# Mutating a nanobody against mitotic-spindle organizing protein 1

The target is mitotic-spindle organizing protein 1 from the Tremellales fungi. Its binding site is mostly helical, with nonpolar side chains bordered by charged and polar ones.

Target sequence: MAPTGDEARLQSARETIDALYDLSQLLQTGLDKQTLSICTGMIEAGTNPETLAEVIKELRSQNEASKRRT

Starting nanobody: QWQLVESGGGLVQAGGSLRLSCTASGFSGNPVFQGWYRQTAGNEREWVAFILSSGKTNYADSVKGRFTISRDNAKNTVYLQMNSLKPEDTAVYYCATLSRDEDDDDKYHLYWGQGTPVTVSS

Predicted starting complex, target first:
Amino acid sequence: MAPTGDEARLQSARETIDALYDLSQLLQTGLDKQTLSICTGMIEAGTNPETLAEVIKELRSQNEASKRRT
Amino acid sequence: QWQLVESGGGLVQAGGSLRLSCTASGFSGNPVFQGWYRQTAGNEREWVAFILSSGKTNYADSVKGRFTISRDNAKNTVYLQMNSLKPEDTAVYYCATLSRDEDDDDKYHLYWGQGTPVTVSS
């Protein structure tokens, strides 16, 4: 029997959260917790992954400019 | 705190145009991301267009060539110019803004407007 539509949605959301969680653990930064929360909210709002990647790149570019002084 | 106020929605005939506005009420810095989303009845919300702080823009395939996003920083306002409207563009349109607090680089808030309905009649 094919899974229901709810099961497919839960699987997709879980896979996205798991990927973000793995990345956050790999980086061991702690500073990505708020970023992960924003990412989850944008995905739930219907933002495609390519757009989300552009937002993360923009955030990182601004943080790198700030961090080079400290 | 921050309020996003959408305007410019309404009823328009197919082939017509509308310009949506999204004005930040109160003080806002330079948003990292400003986007437009829409939701049709019985469906999930979908992304339509974005503009980043860098000025980079992009559009969903269904609206490319018809919709243009722009920003007026002096007025804290983002616009969505919608041309050649089709009945399938009928939706409630929401603006969203991701803003960074200049006092804390790690504090970001994703704000949503209440939505402005757009109806395109055939």
């Amino acid at each position: 029997m094919a899974p229901t539509g709810d099961e497919a949605r839960l699987q997709s959301a879980r896979e996205t959260i798991d990927a973000l969680y793995d990345l956050s653990q790999l980086l061991q930064t702690g500073l990505d917790k708020q970023t992960l929360s924003i990412c989850t909210g944008m995905i739930e709002a219907g933002t495609n992954p390519e757009t989300l990647a552009e937002v993360i790149k923009e955030l990182r570019s601004q943080n790198e400019a700030s961090k080079r002084r400290t | 705190q921050w309020q996003l106020v959408e305007s410019g929605g309404g009823l328009v005939q197919a082939g017509g145009s509308l310009r949506l506005s999204c004005t930040a009420s109160g003080f806002s810095g330079n948003p990292v991301f400003q986007g437009w989303y829409r939701q049709t009845a019985g469906n999930e919300r979908e992304w339509v267009a974005f503009i980043l702080s860098s000025g980079k823009t992009n559009y969903a395939d269904s609206v490319k060539g018809r919709f243009t996003i722009s920003r007026d920083n002096a007025k804290n306002t983002v616009y969505l110019q919608m041309n050649s409207l089709k009945p399938e563009d009928t939706a409630v349109y929401y603006c969203a803004t991701l803003s960074r607090d200049e006092d804390d680089d790690d504090k970001y808030h994703l704000y949503w407007g209440q939505g402005t309905p757009v109806t395109v009649s055939s």

All structures and binding outcomes here come from computed models of the complex, not from measurements. Numbering runs sequentially along each chain, without an antibody scheme. Each candidate mutates the current lead, the best binder so far, and its mutations carry forward only if it takes that place.

## L110V

Binder Leu110, in CDR3, grazes target Met42. How does L110V change affinity? It is predicted to lower it sharply.

The model cannot place this candidate reliably, and the light original contact does not explain so large a loss.

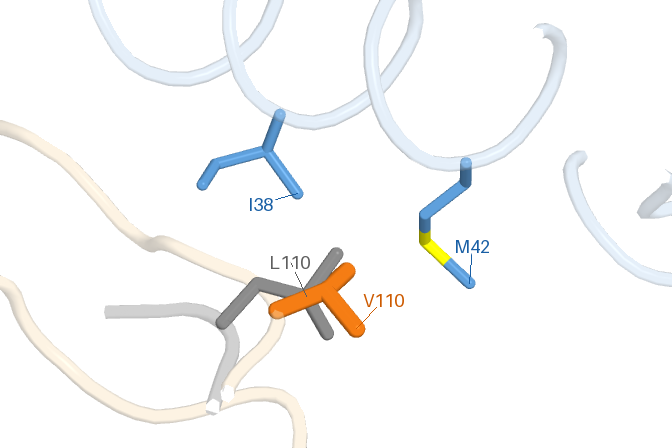
L110V is overlaid on the earlier pose, with the old side chain gray, the new one orange, and target Ile38 and Met42 blue. Here and below, any dashes link polar atoms that lie close in one sampled model; the text goes by what most predictions agree on, which may be fewer bonds.

## F33M and K107Y

Binder Phe33 (CDR1) rests on target Met42 and Val55, while binder Lys107 (CDR3) brushes target Gln34. With F33M and K107Y, would the complex be more or less stable? More stable, by prediction, and this becomes the current lead.

The pose shifts. Met33 keeps only target Val55, but Tyr107 lies against target Arg14, Ile17, Asp18 and Lys33, hydrogen-bonding to the last two. Binder Asp101 gains a salt bridge to target Arg14. The broader CDR3 contact plausibly helps, though neither mutation is isolated.

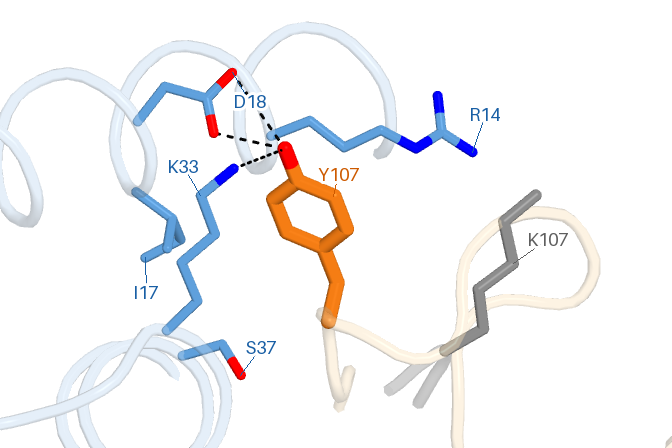
K107Y is overlaid on the new pose beside target Arg14, Ile17, Asp18 and Lys33.

## N58Y and Y107F

Binder Asn58 (CDR2) hydrogen-bonds to target Glu54, as Tyr107 does to target Asp18 and Lys33. How would a binder carrying N58Y and Y107F fare? Worse than the current lead, the model suggests.

Tyr58 meets target Thr51 and Glu54, and Phe107 meets target Arg14, Ile17 and Ser37. This packing may not repay the hydrogen bonds lost at both positions and between CDR2 and target Glu58.

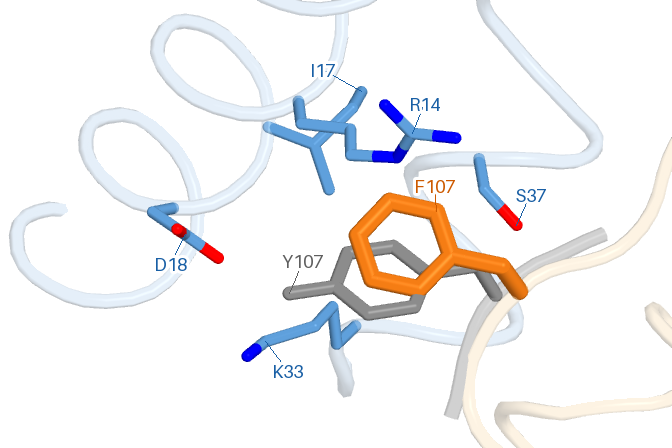
Y107F appears with target Arg14, Ile17, Asp18, Lys33 and Ser37.

## Y107T and Y111L

In CDR3, Tyr107 covers the target's Arg14 and Ile17 patch, and Tyr111 leans on target Leu10. What do Y107T and Y111L do to affinity? They are expected to lower it.

Thr107 only skims target Gln34, Leu111 finds no lasting partner, and binder Asp101 loses its salt bridge. The smaller side chains may leave the loop poorly anchored.

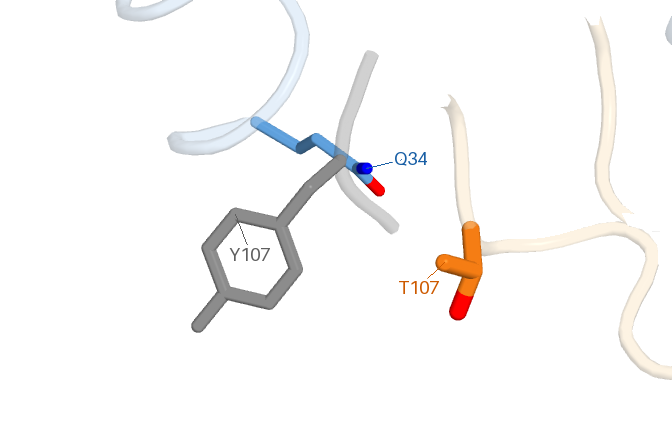
Y107T is overlaid on the new pose near target Gln34.

## R100E and Y107F

Binder Arg100 (CDR3) hardly reaches target Gln34, while Tyr107 bonds to target Asp18 and Lys33. Would R100E and Y107F make the complex more or less stable? Less stable, as modelled.

Glu100 makes no persistent contact. Phe107 retains target Arg14 and Ile17 but has no hydroxyl, and CDR2 again loses hydrogen bonds to target Glu58. The shared phenylalanine is suspect, though not tested alone.

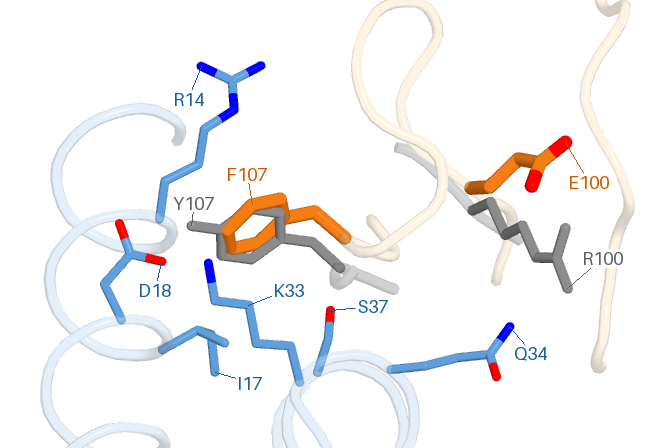
Y107F and R100E appear with target Arg14, Ile17, Asp18, Lys33 and Gln34.

## L52K and S53R

In CDR2, Leu52 sits against target Glu58, and Ser53 hydrogen-bonds to target Glu58 and Gln62. How would L52K with S53R compare with the current lead? Far worse, in the prediction.

No dependable pose emerges. Positive charges look complementary to the target's glutamates, but these long side chains may not fit.

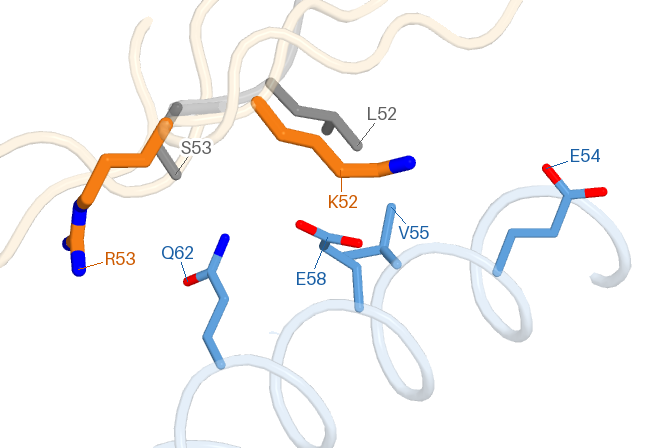
L52K and S53R appear with target Glu54, Val55, Glu58 and Gln62.

## N30E and Y107T

Binder Asn30 (CDR1) has no regular partner, whereas Tyr107 spans target Arg14, Ile17, Asp18 and Lys33. How do N30E and Y107T affect affinity? Predicted affinity falls.

Glu30 merely brushes target Gln62, and Thr107 target Gln34. Binder Asp101 again loses its salt bridge, suggesting that threonine is too small to hold the loop against the patch.

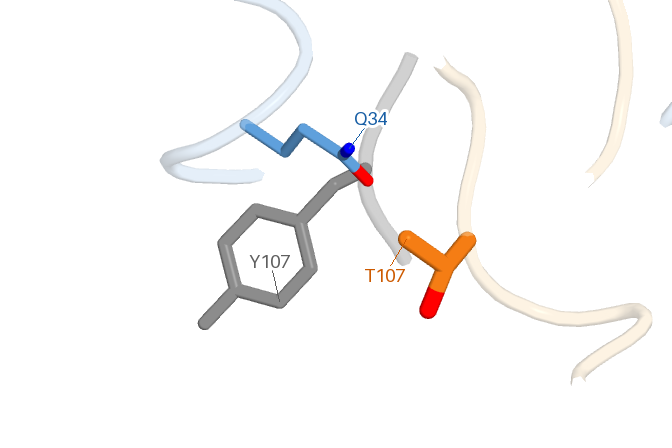
Y107T is overlaid on this candidate's pose beside target Gln34.

## D106L

Binder Asp106 (CDR3) touches target Lys33 and shares a backbone hydrogen bond with target Gln34. Would D106L leave the complex more or less stable? About equally stable in the model, so the current lead stays.

Leu106 only grazes target Gln34, and binder Tyr107 loses its bond to target Lys33. These contacts appear dispensable here.

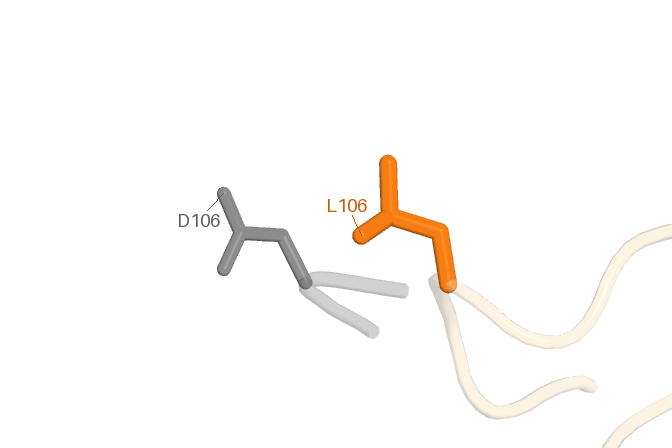
D106L is overlaid on the new pose, with no target residue close enough to draw.

## M33L and D101E

Binder Met33 contacts target Val55, and Asp101 in CDR3 pairs with target Arg14. Were the binder to carry M33L and D101E, how would it fare? It is predicted to trail the current lead.

Glu101 preserves the salt bridge, while Leu33 scarcely reaches target Met42 and Val55. Looser packing and lost CDR2 hydrogen bonds to target Glu58 may contribute.

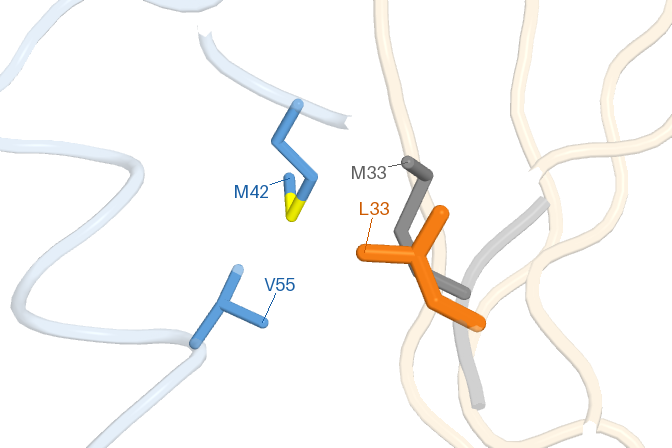
M33L appears with target Met42 and Val55.

## D105P and Y107I

The backbone of binder Asp105 (CDR3) bonds to target Gln34, and Tyr107 occupies the patch around target Ile17. How do D105P and Y107I change affinity? They raise it in the prediction, and both enter the current lead.

Pro105 lightly touches target Gln34. Ile107 nestles against target Arg14, Ile17 and Lys33, and binder Asp104 forms a salt bridge with that lysine. Tyrosine's hydrogen bonds thus seem unnecessary: isoleucine may suit the nonpolar stems of arginine and lysine, while proline may stiffen the loop.

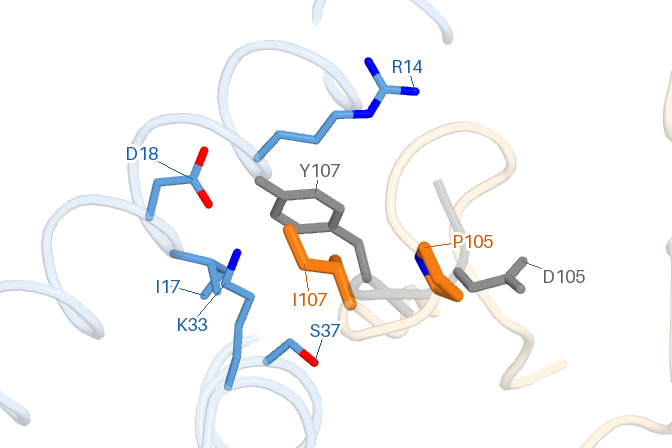
Y107I and D105P appear with target Arg14, Ile17, Asp18 and Lys33.

## M33F and I107Y

Binder Met33 rests on target Val55, and Ile107 on target Arg14, Ile17 and Lys33. Would M33F and I107Y give a more or less stable complex? A less stable one, as computed.

Phe33 adds target Met42 and Thr51, and Tyr107 bonds to target Asp18. However, binder Trp47, Phe50 and Asn58 lose contacts, so the two rings may disturb the fit elsewhere.

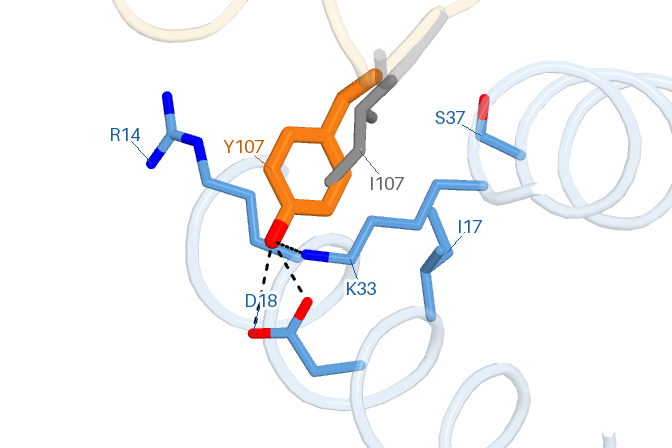
I107Y appears with target Arg14, Ile17, Asp18 and Lys33.

## I107N and Y108F

Binder Ile107 fills the target's Ile17 patch. Neighbouring Tyr108 contacts target Gln34, Ile38 and Leu59, its backbone bonding to target Ser37. How would I107N with Y108F fare against the current lead? Worse, the model indicates.

Phe108 keeps target Ile38 and Leu59, but Asn107 leaves the patch to bond with target Gln34, and binder Asp101 releases target Arg14. Lost nonpolar anchoring is a plausible cause, though the missing hydroxyl could also matter.

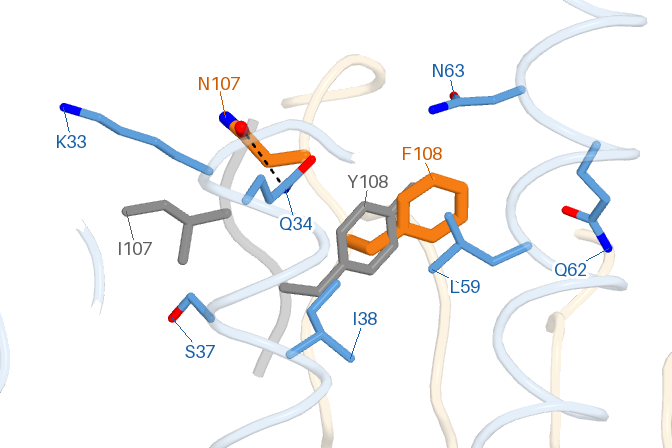
Y108F and I107N appear with target Gln34, Ser37, Ile38 and Leu59.

## L52K and D101W

Binder Leu52 lies against target Glu58, and Asp101 pairs with target Arg14. How do L52K and D101W alter affinity? Computed affinity drops steeply.

Lys52 gains a salt bridge to target Glu54, while Trp101 trades one for packing against target Leu10 and Arg14. Binder Phe50 and Leu110 lose contacts. These changes do not clearly explain the size of the drop.

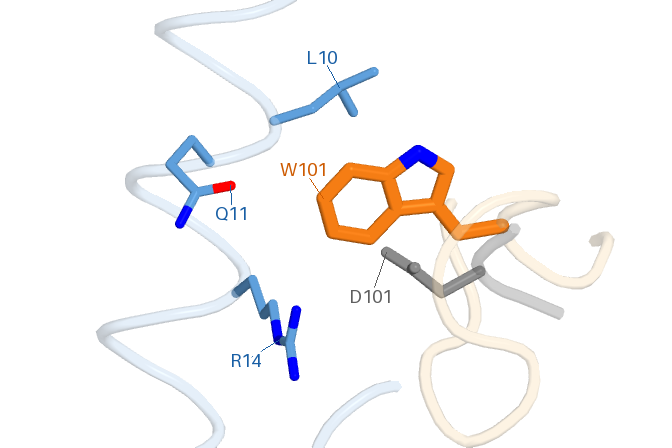
D101W appears with target Leu10, Gln11 and Arg14.

## M33F

Binder Met33 touches target Val55. With M33F alone, would the complex be more or less stable? Predicted stability is about the same, and methionine stays.

Phe33 adds target Met42, perhaps offsetting contacts lost by binder Phe50 and Asn58. This points to position 107 as the main influence when the two positions change together.

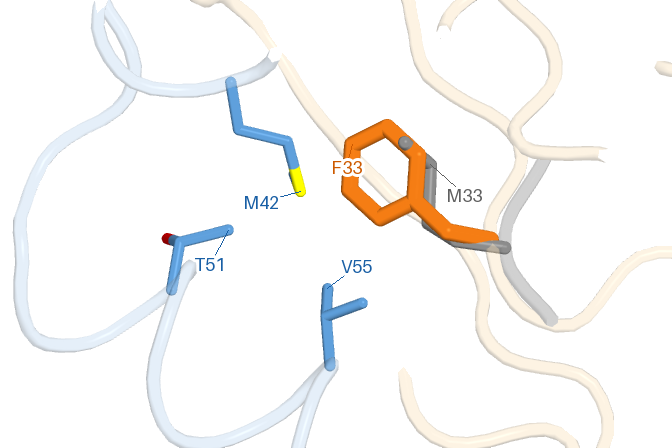
M33F appears with target Met42, Thr51 and Val55.

## D104K

Binder Asp104 (CDR3) pairs with target Lys33 but sits near the like-charged target Asp18. How would a binder with D104K fare? It is expected to do worse than the current lead.

Lys104 finds no lasting partner, and binder Asp101 loses target Arg14. The original salt bridge seems worth more than relief from the repulsion.

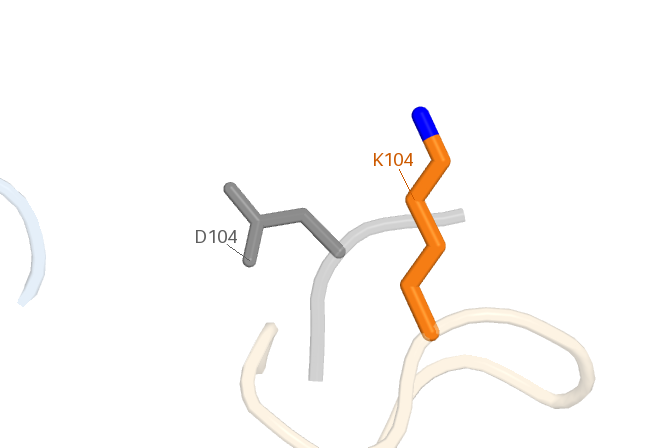
D104K is overlaid on the new pose, with no target residue near enough to draw.

## V32L

Binder Val32 (CDR1) sits against target Glu58 and Leu59. How does V32L change affinity? It is predicted to raise it greatly, and this candidate becomes the current lead.

Leu32 keeps both partners and reaches target Val55 and Gln62, while binder Met33 gives up that valine. One extra carbon probably lets the side chain fill the space along this helix.

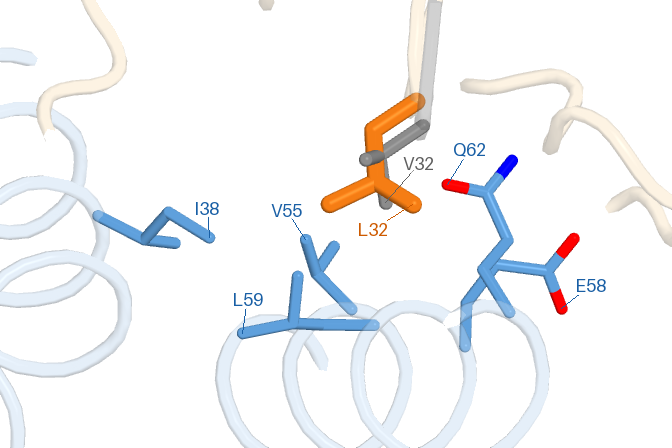
V32L appears with target Val55, Glu58, Leu59 and Gln62.

## I107K

Binder Ile107 contacts target Arg14, Ile17 and Lys33. Would I107K make the complex more or less stable? Less stable, according to the model.

Lys107 still lies along the patch and forms a salt bridge with target Asp18, but approaches the positive target Lys33. Repulsion and the cost of partly burying a charge may outweigh the new pairing.

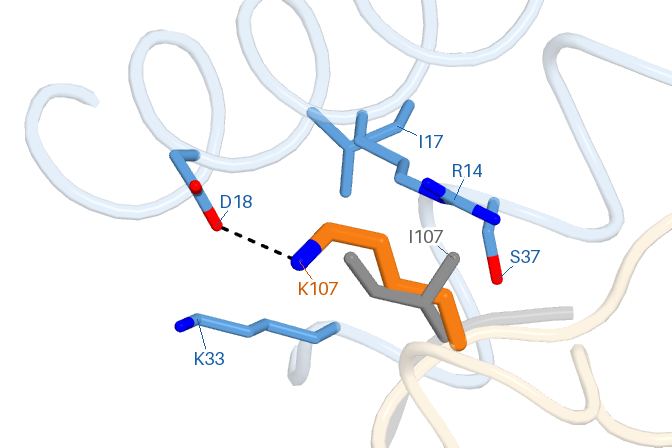
I107K appears with target Arg14, Ile17, Asp18 and Lys33.

## What this target wants from a binder

The best design carries V32L, F33M, D105P and K107I. It is predicted to bind far better than the start, with a confidently modelled interface.

Final nanobody: QWQLVESGGGLVQAGGSLRLSCTASGFSGNPLMQGWYRQTAGNEREWVAFILSSGKTNYADSVKGRFTISRDNAKNTVYLQMNSLKPEDTAVYYCATLSRDEDDPDIYHLYWGQGTPVTVSS

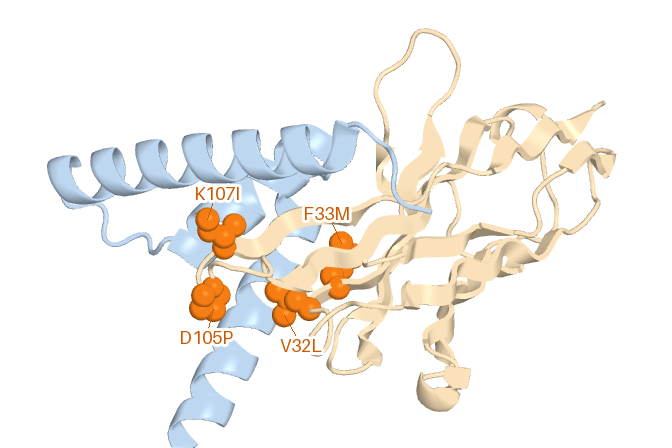
The whole complex shows the target in pale blue, the binder in pale orange, and side chains changed from the start as orange spheres.

The predictions favor two aliphatic anchors on the binder: leucine at 32, against target Val55 and Leu59, and isoleucine at 107, against target Arg14, Ile17 and Lys33. They also favor retaining binder Leu110 and acidic side chains at 101 and 104, facing target Arg14 and Lys33. Binder Pro105 accompanies a gain but is never isolated. Position 33 accepts methionine or phenylalanine, and 106 tolerates leucine.

In the best model, CDR2 meets target Glu54 and Glu58 through packing by Phe50 and Leu52 and polar bonds from Ser53, Ser54, Lys56 and Asn58. The predictions discourage lysine at binder positions 104 and 107 and, on evidence from paired mutations only, small polar residues or phenylalanine at 107 and long basic residues at 52 and 53.